The target was a helix-turn-helix domain containing protein from an uncultured Caudovirales phage.

Target sequence: MTDTKTLGPRELAAILHKGVDTIKTDSRRRPETLPPRLKIPGSNRLLWLESDVVAWLQACRTAGDEQ

Starting binder sequence: SEEEIVRRLERMLSRVANLLANGDERAMEALDEFVSYLFKSFPGISKEVSFEEMADEVWIALQTGEKEDIRKVYDVLSKVSPELAEAFLKVALQ

Computed backbone of the complex, before any changes:
């Protein structure tokens, strides 16, 4: 079992049902439409922590339930 | 000279890459400055890409390091300056 699984653009795209290129473009143009990025000092890679993605999705569901 | 322009563009691009690597929000402004100077210095590039498309593609290439993303930028740059395309490749592969 992995305690700190990181996701790249391809993995995130699959989870969100978006195109990989859409994830890449959105990270610049509309970062608020994506889960918060994992920023590792000294790295410019686009990464996400799986737990942050899950929490973000749960928040999206709660906001929708409130109408 | 073109050589001086390319060297300045390379320095600006290196700064973008460094800011991105540090998670520094100034990277967005630095990227805009790079693309602005690029379009001013090589106006023919506007026939190949828009300002925002170039900003997107440079942003993507520097943050994924994937061959296909790097190649898109390289191909556009090589049409206006092969020297600049090589400079981009050097920065993107570091």

All structures and effects described here were computed by comparing predicted complexes, and none was measured.

The first variant, M28->I/D69->I/K72->E, had a predicted interface likely worse than that of the starting design, which remained the incumbent. Originally, binder M28 rested against target R28, binder D69 formed a salt bridge with target K24, and binder K72 only grazed target D21. The variant could not be placed reliably on the target. Removing an acidic partner of K24 may have contributed, but the three substitutions were not separated.

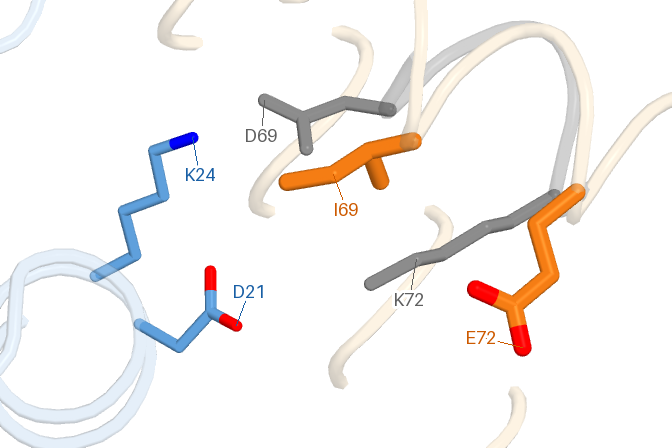
D69->I and K72->E near target D21 and K24, with the variant overlaid on the earlier pose, old side chains in gray, new ones in orange and target residues in blue. Throughout, dashed lines are the polar contacts of just the one model drawn; the text counts only contacts that most of the models share.

With A21->R in place, the binder was predicted to bind about as before, and the incumbent stood. Binder A21, in helix 1, lay against target loop residues G42 and S43 and made backbone hydrogen bonds to both. Arginine extended the packing to target N44 but kept only the G42 bond, and binder Q63 lost its hydrogen bond to target R37. The gains and losses may have offset one another.

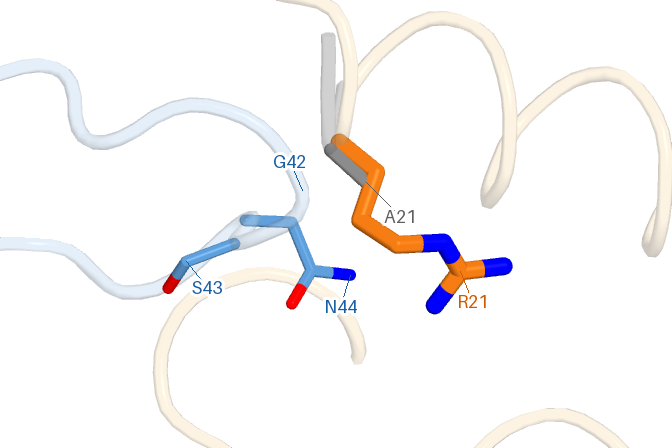
A21->R beside target G42, S43 and N44.

Predicted affinity after E66->Q was reduced. Binder E66, in the loop following helix 4, had formed salt bridges with target R10 and K24, whereas the variant had no dependable binding pose. Glutamine is close to glutamate in size but neutral, so the result suggested that the negative charge mattered here. E66 was retained.

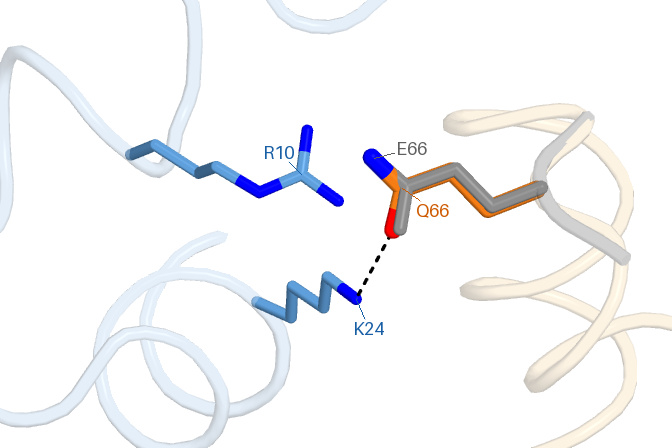
E66->Q with target R10 and K24.

The E53->M variant, set against the incumbent, was an equivalent binder in the model and was not kept. Binder E53, in helix 4, had no consistent contact with the target, and methionine only brushed target R29. The position appeared too peripheral for either side chain to contribute much.

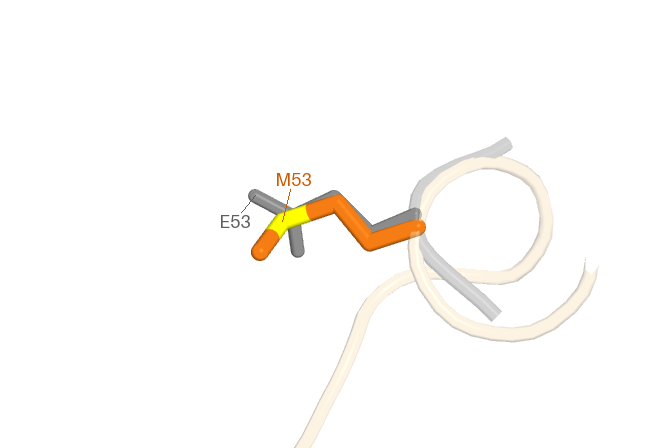
E53->M, with no target residue near enough to be drawn.

The modelled interface for A55->L was likely better than that of the incumbent. In binder helix 4, A55 had scarcely reached target R28, while leucine packed against it. Arginine has a stretch of nonpolar carbons beneath its charged tip, and covering these probably outweighed the accompanying loss of the salt bridge between binder D32 and R28. This variant became the incumbent.

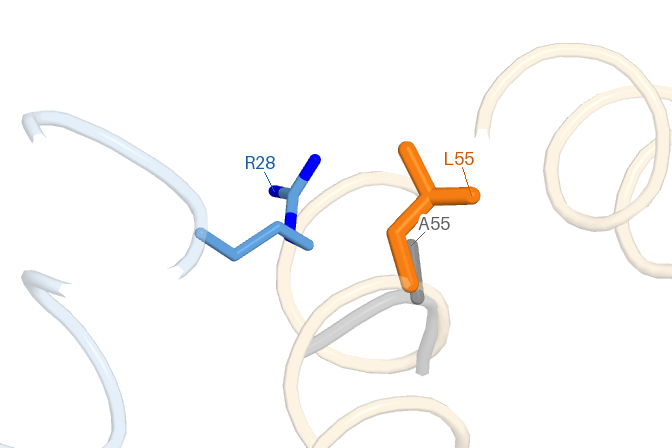
A55->L next to target R28.

Once W59->H was introduced, the binder was expected to hold the target more loosely. Binder W59, also in helix 4, lay against target S27, R28 and L46. Histidine kept the first two contacts but no longer reached L46. Its smaller, more polar ring presumably covered this surface less well, and tryptophan stayed.

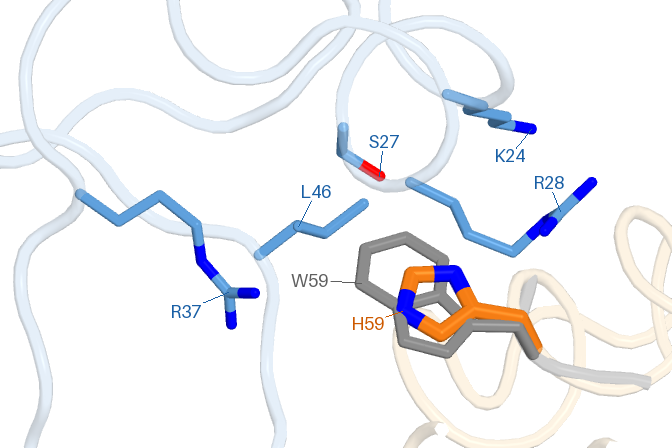
W59->H among target K24, S27, R28, R37 and L46.

Computed affinity after A21->R, now made in the L55 background, was improved. In this incumbent, binder A21 made backbone hydrogen bonds to target G42 and S43. Arginine kept the G42 bond and added packing on that residue. The extra contact may have helped, although it did not clearly explain why the same substitution had been neutral earlier. R21 was carried forward.

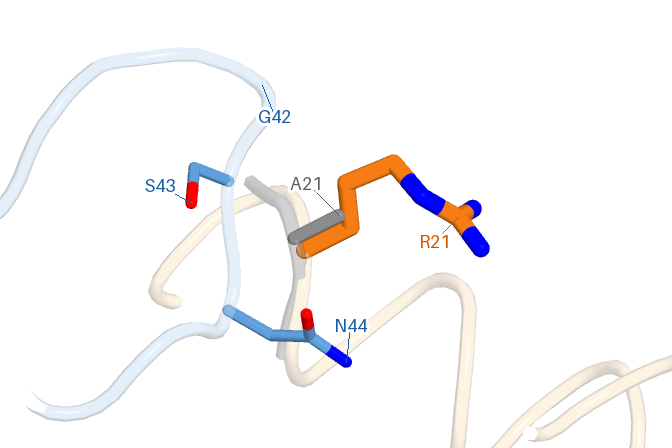
A21->R, in the L55 background, with target G42, S43 and N44.

Relative to the incumbent, Q63->V was a stronger predicted binder, and valine was adopted. Binder Q63, toward the end of helix 4, packed against target L46 and shared a backbone hydrogen bond with it. Valine preserved both interactions, so the contacts alone did not account for the gain. One possibility was that a nonpolar side chain suited the neighboring leucine better than an amide did.

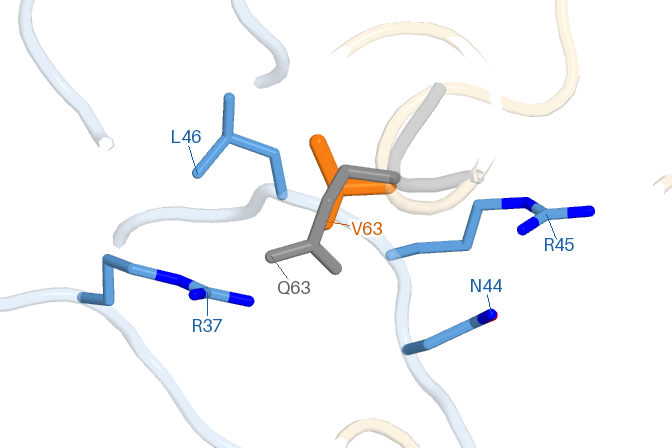
Q63->V with target R37, N44, R45 and L46.

For M28->Q/L55->A/W59->F, the predicted interface was far worse than that of the incumbent, and the variant was discarded. All three binder positions bordered target R28. Glutamine at 28 kept methionine's packing and added a hydrogen bond to R28, alanine at 55 withdrew almost entirely from it, and phenylalanine at 59 packed on target S27 and R28 without tryptophan's hydrogen bond to S27. Reversing the earlier gain at 55 plausibly contributed, but the loss could not be assigned to one substitution.

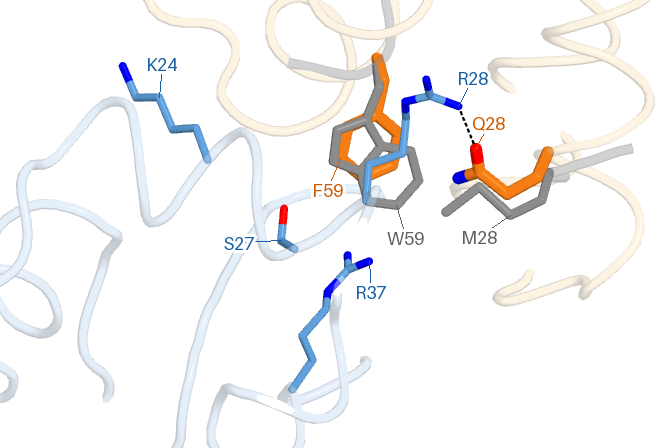
W59->F and M28->Q near target K24, S27, R28 and R37.

With V63->M, the binder was modelled as binding much as before, so valine remained. Methionine retained the backbone hydrogen bond and packing with target L46 and also reached target N44. Meanwhile, binder R21 lost its packing on N44, and binder W59 its hydrogen bond to target S27. The longer side chain seemed to redistribute contacts without net benefit, and the position accepted either nonpolar residue.

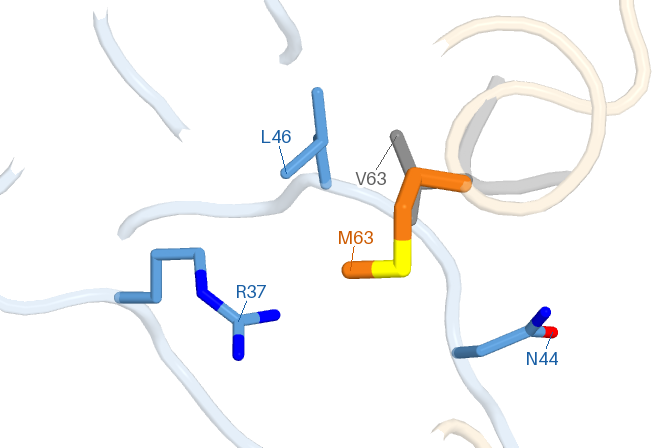
V63->M with target R37, N44 and L46.

Expected affinity after E52->M was reduced. Binder E52, in helix 4, formed a salt bridge with target R28 and lay against target R29, whereas methionine made only glancing contact with either. A neutral side chain could not complement these adjacent positive charges, which probably explained the decline. The incumbent kept E52.

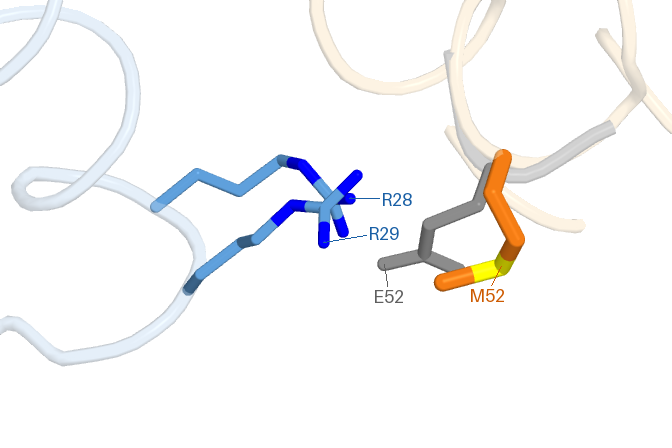
E52->M facing target R28 and R29.

The reversion R21->A, compared with the incumbent, gave an equivalent predicted binder. Binder R21 had packed along target G42, S43 and N44, with a backbone hydrogen bond to G42. Alanine gave up the N44 contact but recovered the backbone bond to S43. Arginine was retained, although its advantage evidently depended on context, and the shared backbone bond may have mattered more than the side chain.

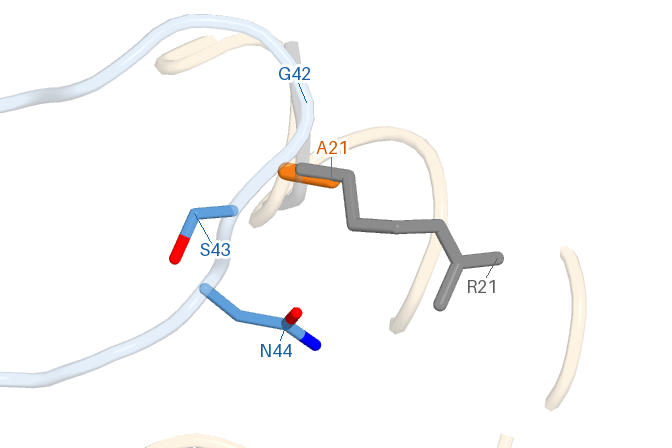
R21->A beside target G42, S43 and N44.

The computed interface for W59->L was far worse than that of the incumbent, which stood. Binder W59 had hydrogen-bonded to target S27 and packed against S27 and R28. With leucine, the model found no reliable placement for the binder. Taken with the histidine result, this suggested that nonpolar character alone was insufficient and that the site favored a broad aromatic face.

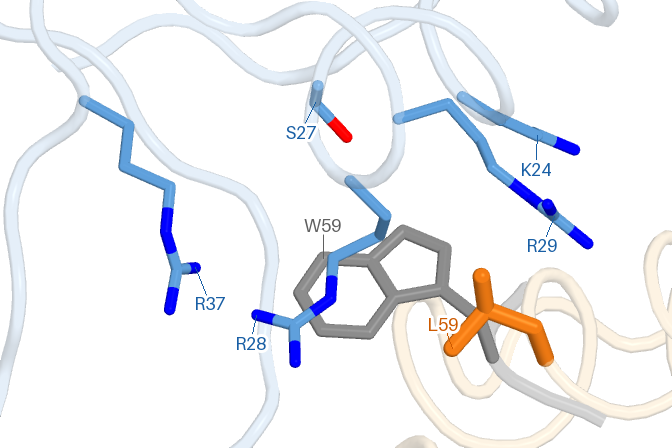
W59->L among target K24, S27, R28, R29 and R37.

Carrying R21->M/E66->R/D69->K, the binder was predicted to bind far more loosely and was set aside. In the incumbent, binder R21 lay along the target G42–N44 loop, while binder E66 and D69, the latter in helix 5, both formed salt bridges with target K24. The variant's pose was too uncertain to assign contacts. Placing two positive charges beside a lysine was a likely cause, though the change at 21 was not isolated.

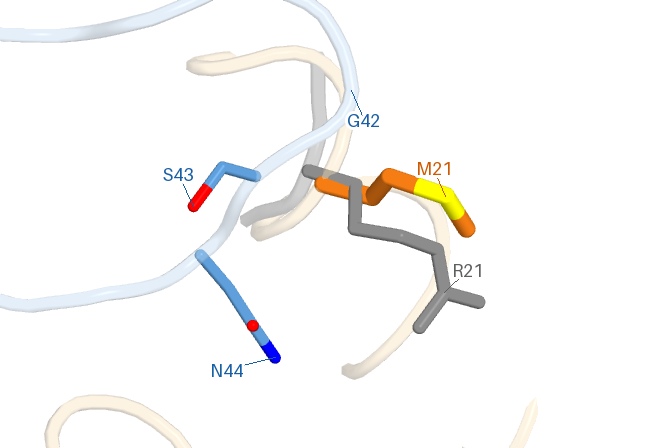
R21->M near target G42, S43 and N44, with the variant overlaid on the earlier pose.

Modelled affinity after E25->S/E52->Q/L62->V was greatly reduced, leaving the incumbent in place. Binder loop position 25 had no stable target contact with either side chain. Glutamine at 52 lost the salt bridge to target R28 and only skimmed R28 and R29. Valine at 62, in helix 4, lost the hydrogen bonds that the leucine backbone had made to target N44 and R45.

The changes spread further: binder R21 lost its bond and packing with target G42, and binder L55 its packing on R28. Binder D56 gained packing on R29, and binder E68 paired with target K24 but also approached the like-charged target D21. This pattern suggested a shifted binding pose, for which no single substitution could be held responsible.

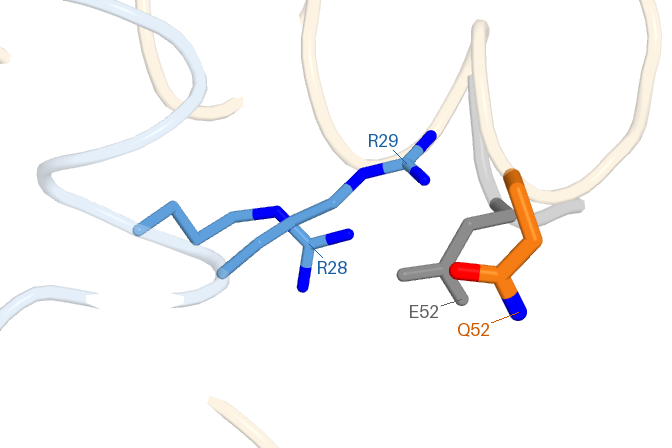
E52->Q facing target R28 and R29.

The L20->M/E57->M/W59->F variant, set against the incumbent, was a stronger binder by prediction and replaced it. Binder position 20, in helix 1, only grazed target S43 and N44 before and after, and position 57, in helix 4, made no lasting target contact in either form. Binder F59 maintained the packing on target S27 and R28 without the hydrogen bond to S27. That bond was therefore dispensable in this background, but the contacts did not reveal the source of the gain.

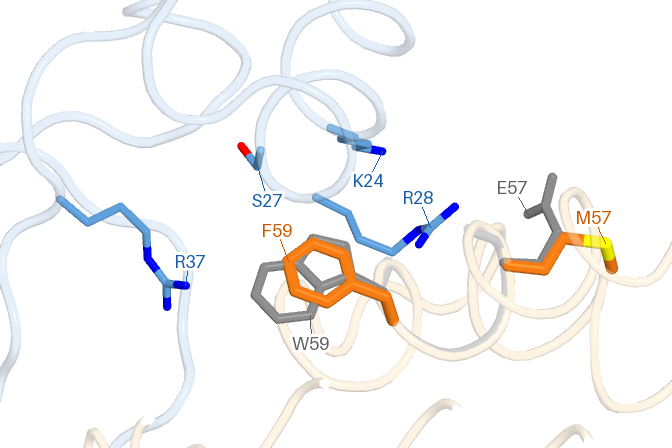
W59->F and E57->M near target K24, S27, R28 and R37.

For R21->M/E52->D/D56->N, the predicted interface was likely worse than that of the incumbent, and the variant was dropped. Binder M21 kept the backbone bond to target G42 and the packing on G42 and N44, but not on S43. Binder D52 formed salt bridges with both target R28 and R29, where glutamate had paired only with R28, and added a backbone hydrogen bond to R28. At binder position 56, in helix 4, asparagine exchanged salt bridges to both arginines for a hydrogen bond to target T25 and packing on T25 and R29.

Elsewhere, binder D69 gained packing on target K24, and binder L55 lost its packing on R28. The new contacts may not have compensated for that loss and the missing charge at 56, although the effects were not separable.

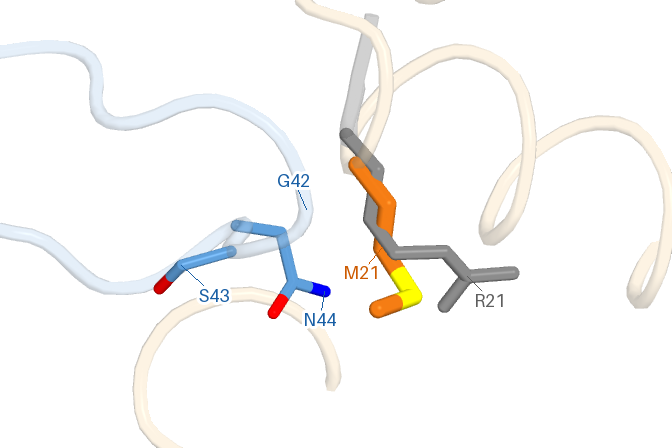
R21->M beside target G42, S43 and N44.

Once I60->Y/G65->M/E66->Q was introduced, the binder was expected to bind far more weakly, and the incumbent was kept. Binder I60, in helix 4, had packed on target K24, loop residue G65 had just reached target R45, and E66 had formed a salt bridge with K24. No trustworthy pose emerged for the variant. E66->Q had already been unfavorable alone in the starting design, and the bulkier residues at 60 and 65 may have added crowding.

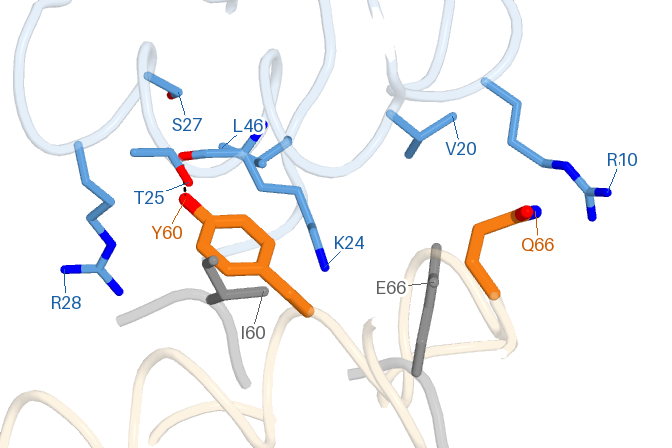
I60->Y and E66->Q with target R10, V20, K24, T25, S27, R28 and L46.

Predicted affinity after A17->Q was essentially unchanged, and alanine stayed. Binder position 17, in helix 1, made only marginal contact with target N44 with either side chain. The added amide apparently found no useful partner at this edge of the interface.

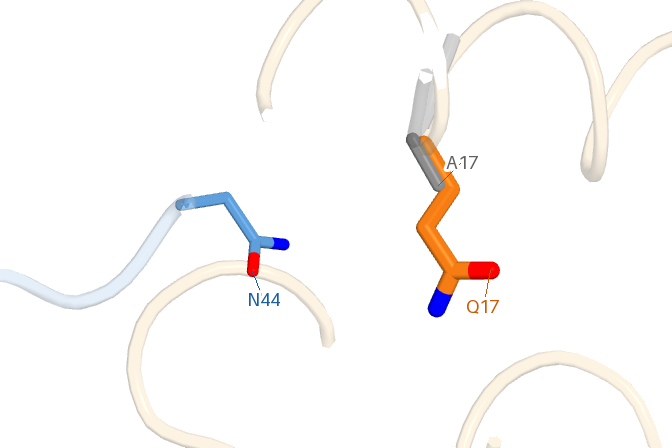
A17->Q near target N44.

The best design overall carried L20->M/A21->R/A55->L/E57->M/W59->F/Q63->V. It was predicted to bind far better than the starting design, with a confidently modelled interface.

Final binder sequence: SEEEIVRRLERMLSRVANLMRNGDERAMEALDEFVSYLFKSFPGISKEVSFEEMLDMVFIALVTGEKEDIRKVYDVLSKVSPELAEAFLKVALQ

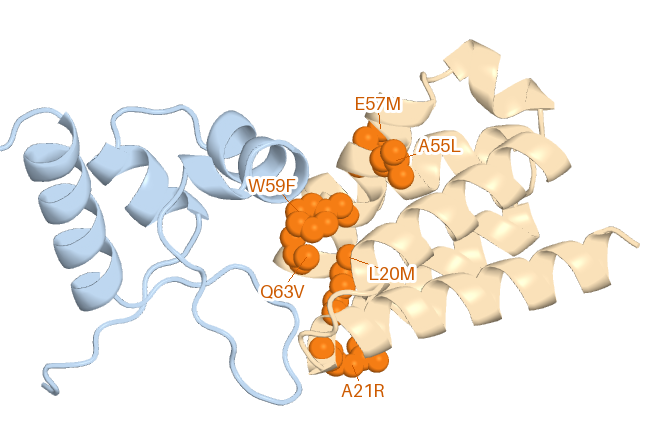
The final complex, with the target in pale blue, the binder in pale orange and the side chains that differ from the start as orange spheres.

The predictions favored a binder that met the target's basic helix residues with both negative charge and close packing, mainly from helix 4. Around target R28 and R29, this meant acidic residues at binder 52 and 56, leucine at 55 against R28, and tryptophan or phenylalanine at 59 across target S27 and R28. Around target K24, the final design combined packing from binder I60 and T64 with salt bridges from E66 and D69. Along the target G42–L46 loop, it relied on backbone hydrogen bonds from binder 21, 62 and 63, with valine or methionine favored at 63 beside L46 and either arginine or alanine tolerated at 21.

The predictions argued against removing the charge at binder 52 or 66, placing histidine or leucine at 59, and shrinking 55 to alanine. Neutralizing 56 or 69, placing positive charges near target K24, and altering 60, 62 or 65 were also disfavored, though only in combination with other substitutions. The changes tried at peripheral binder positions 17 and 53 offered no predicted benefit.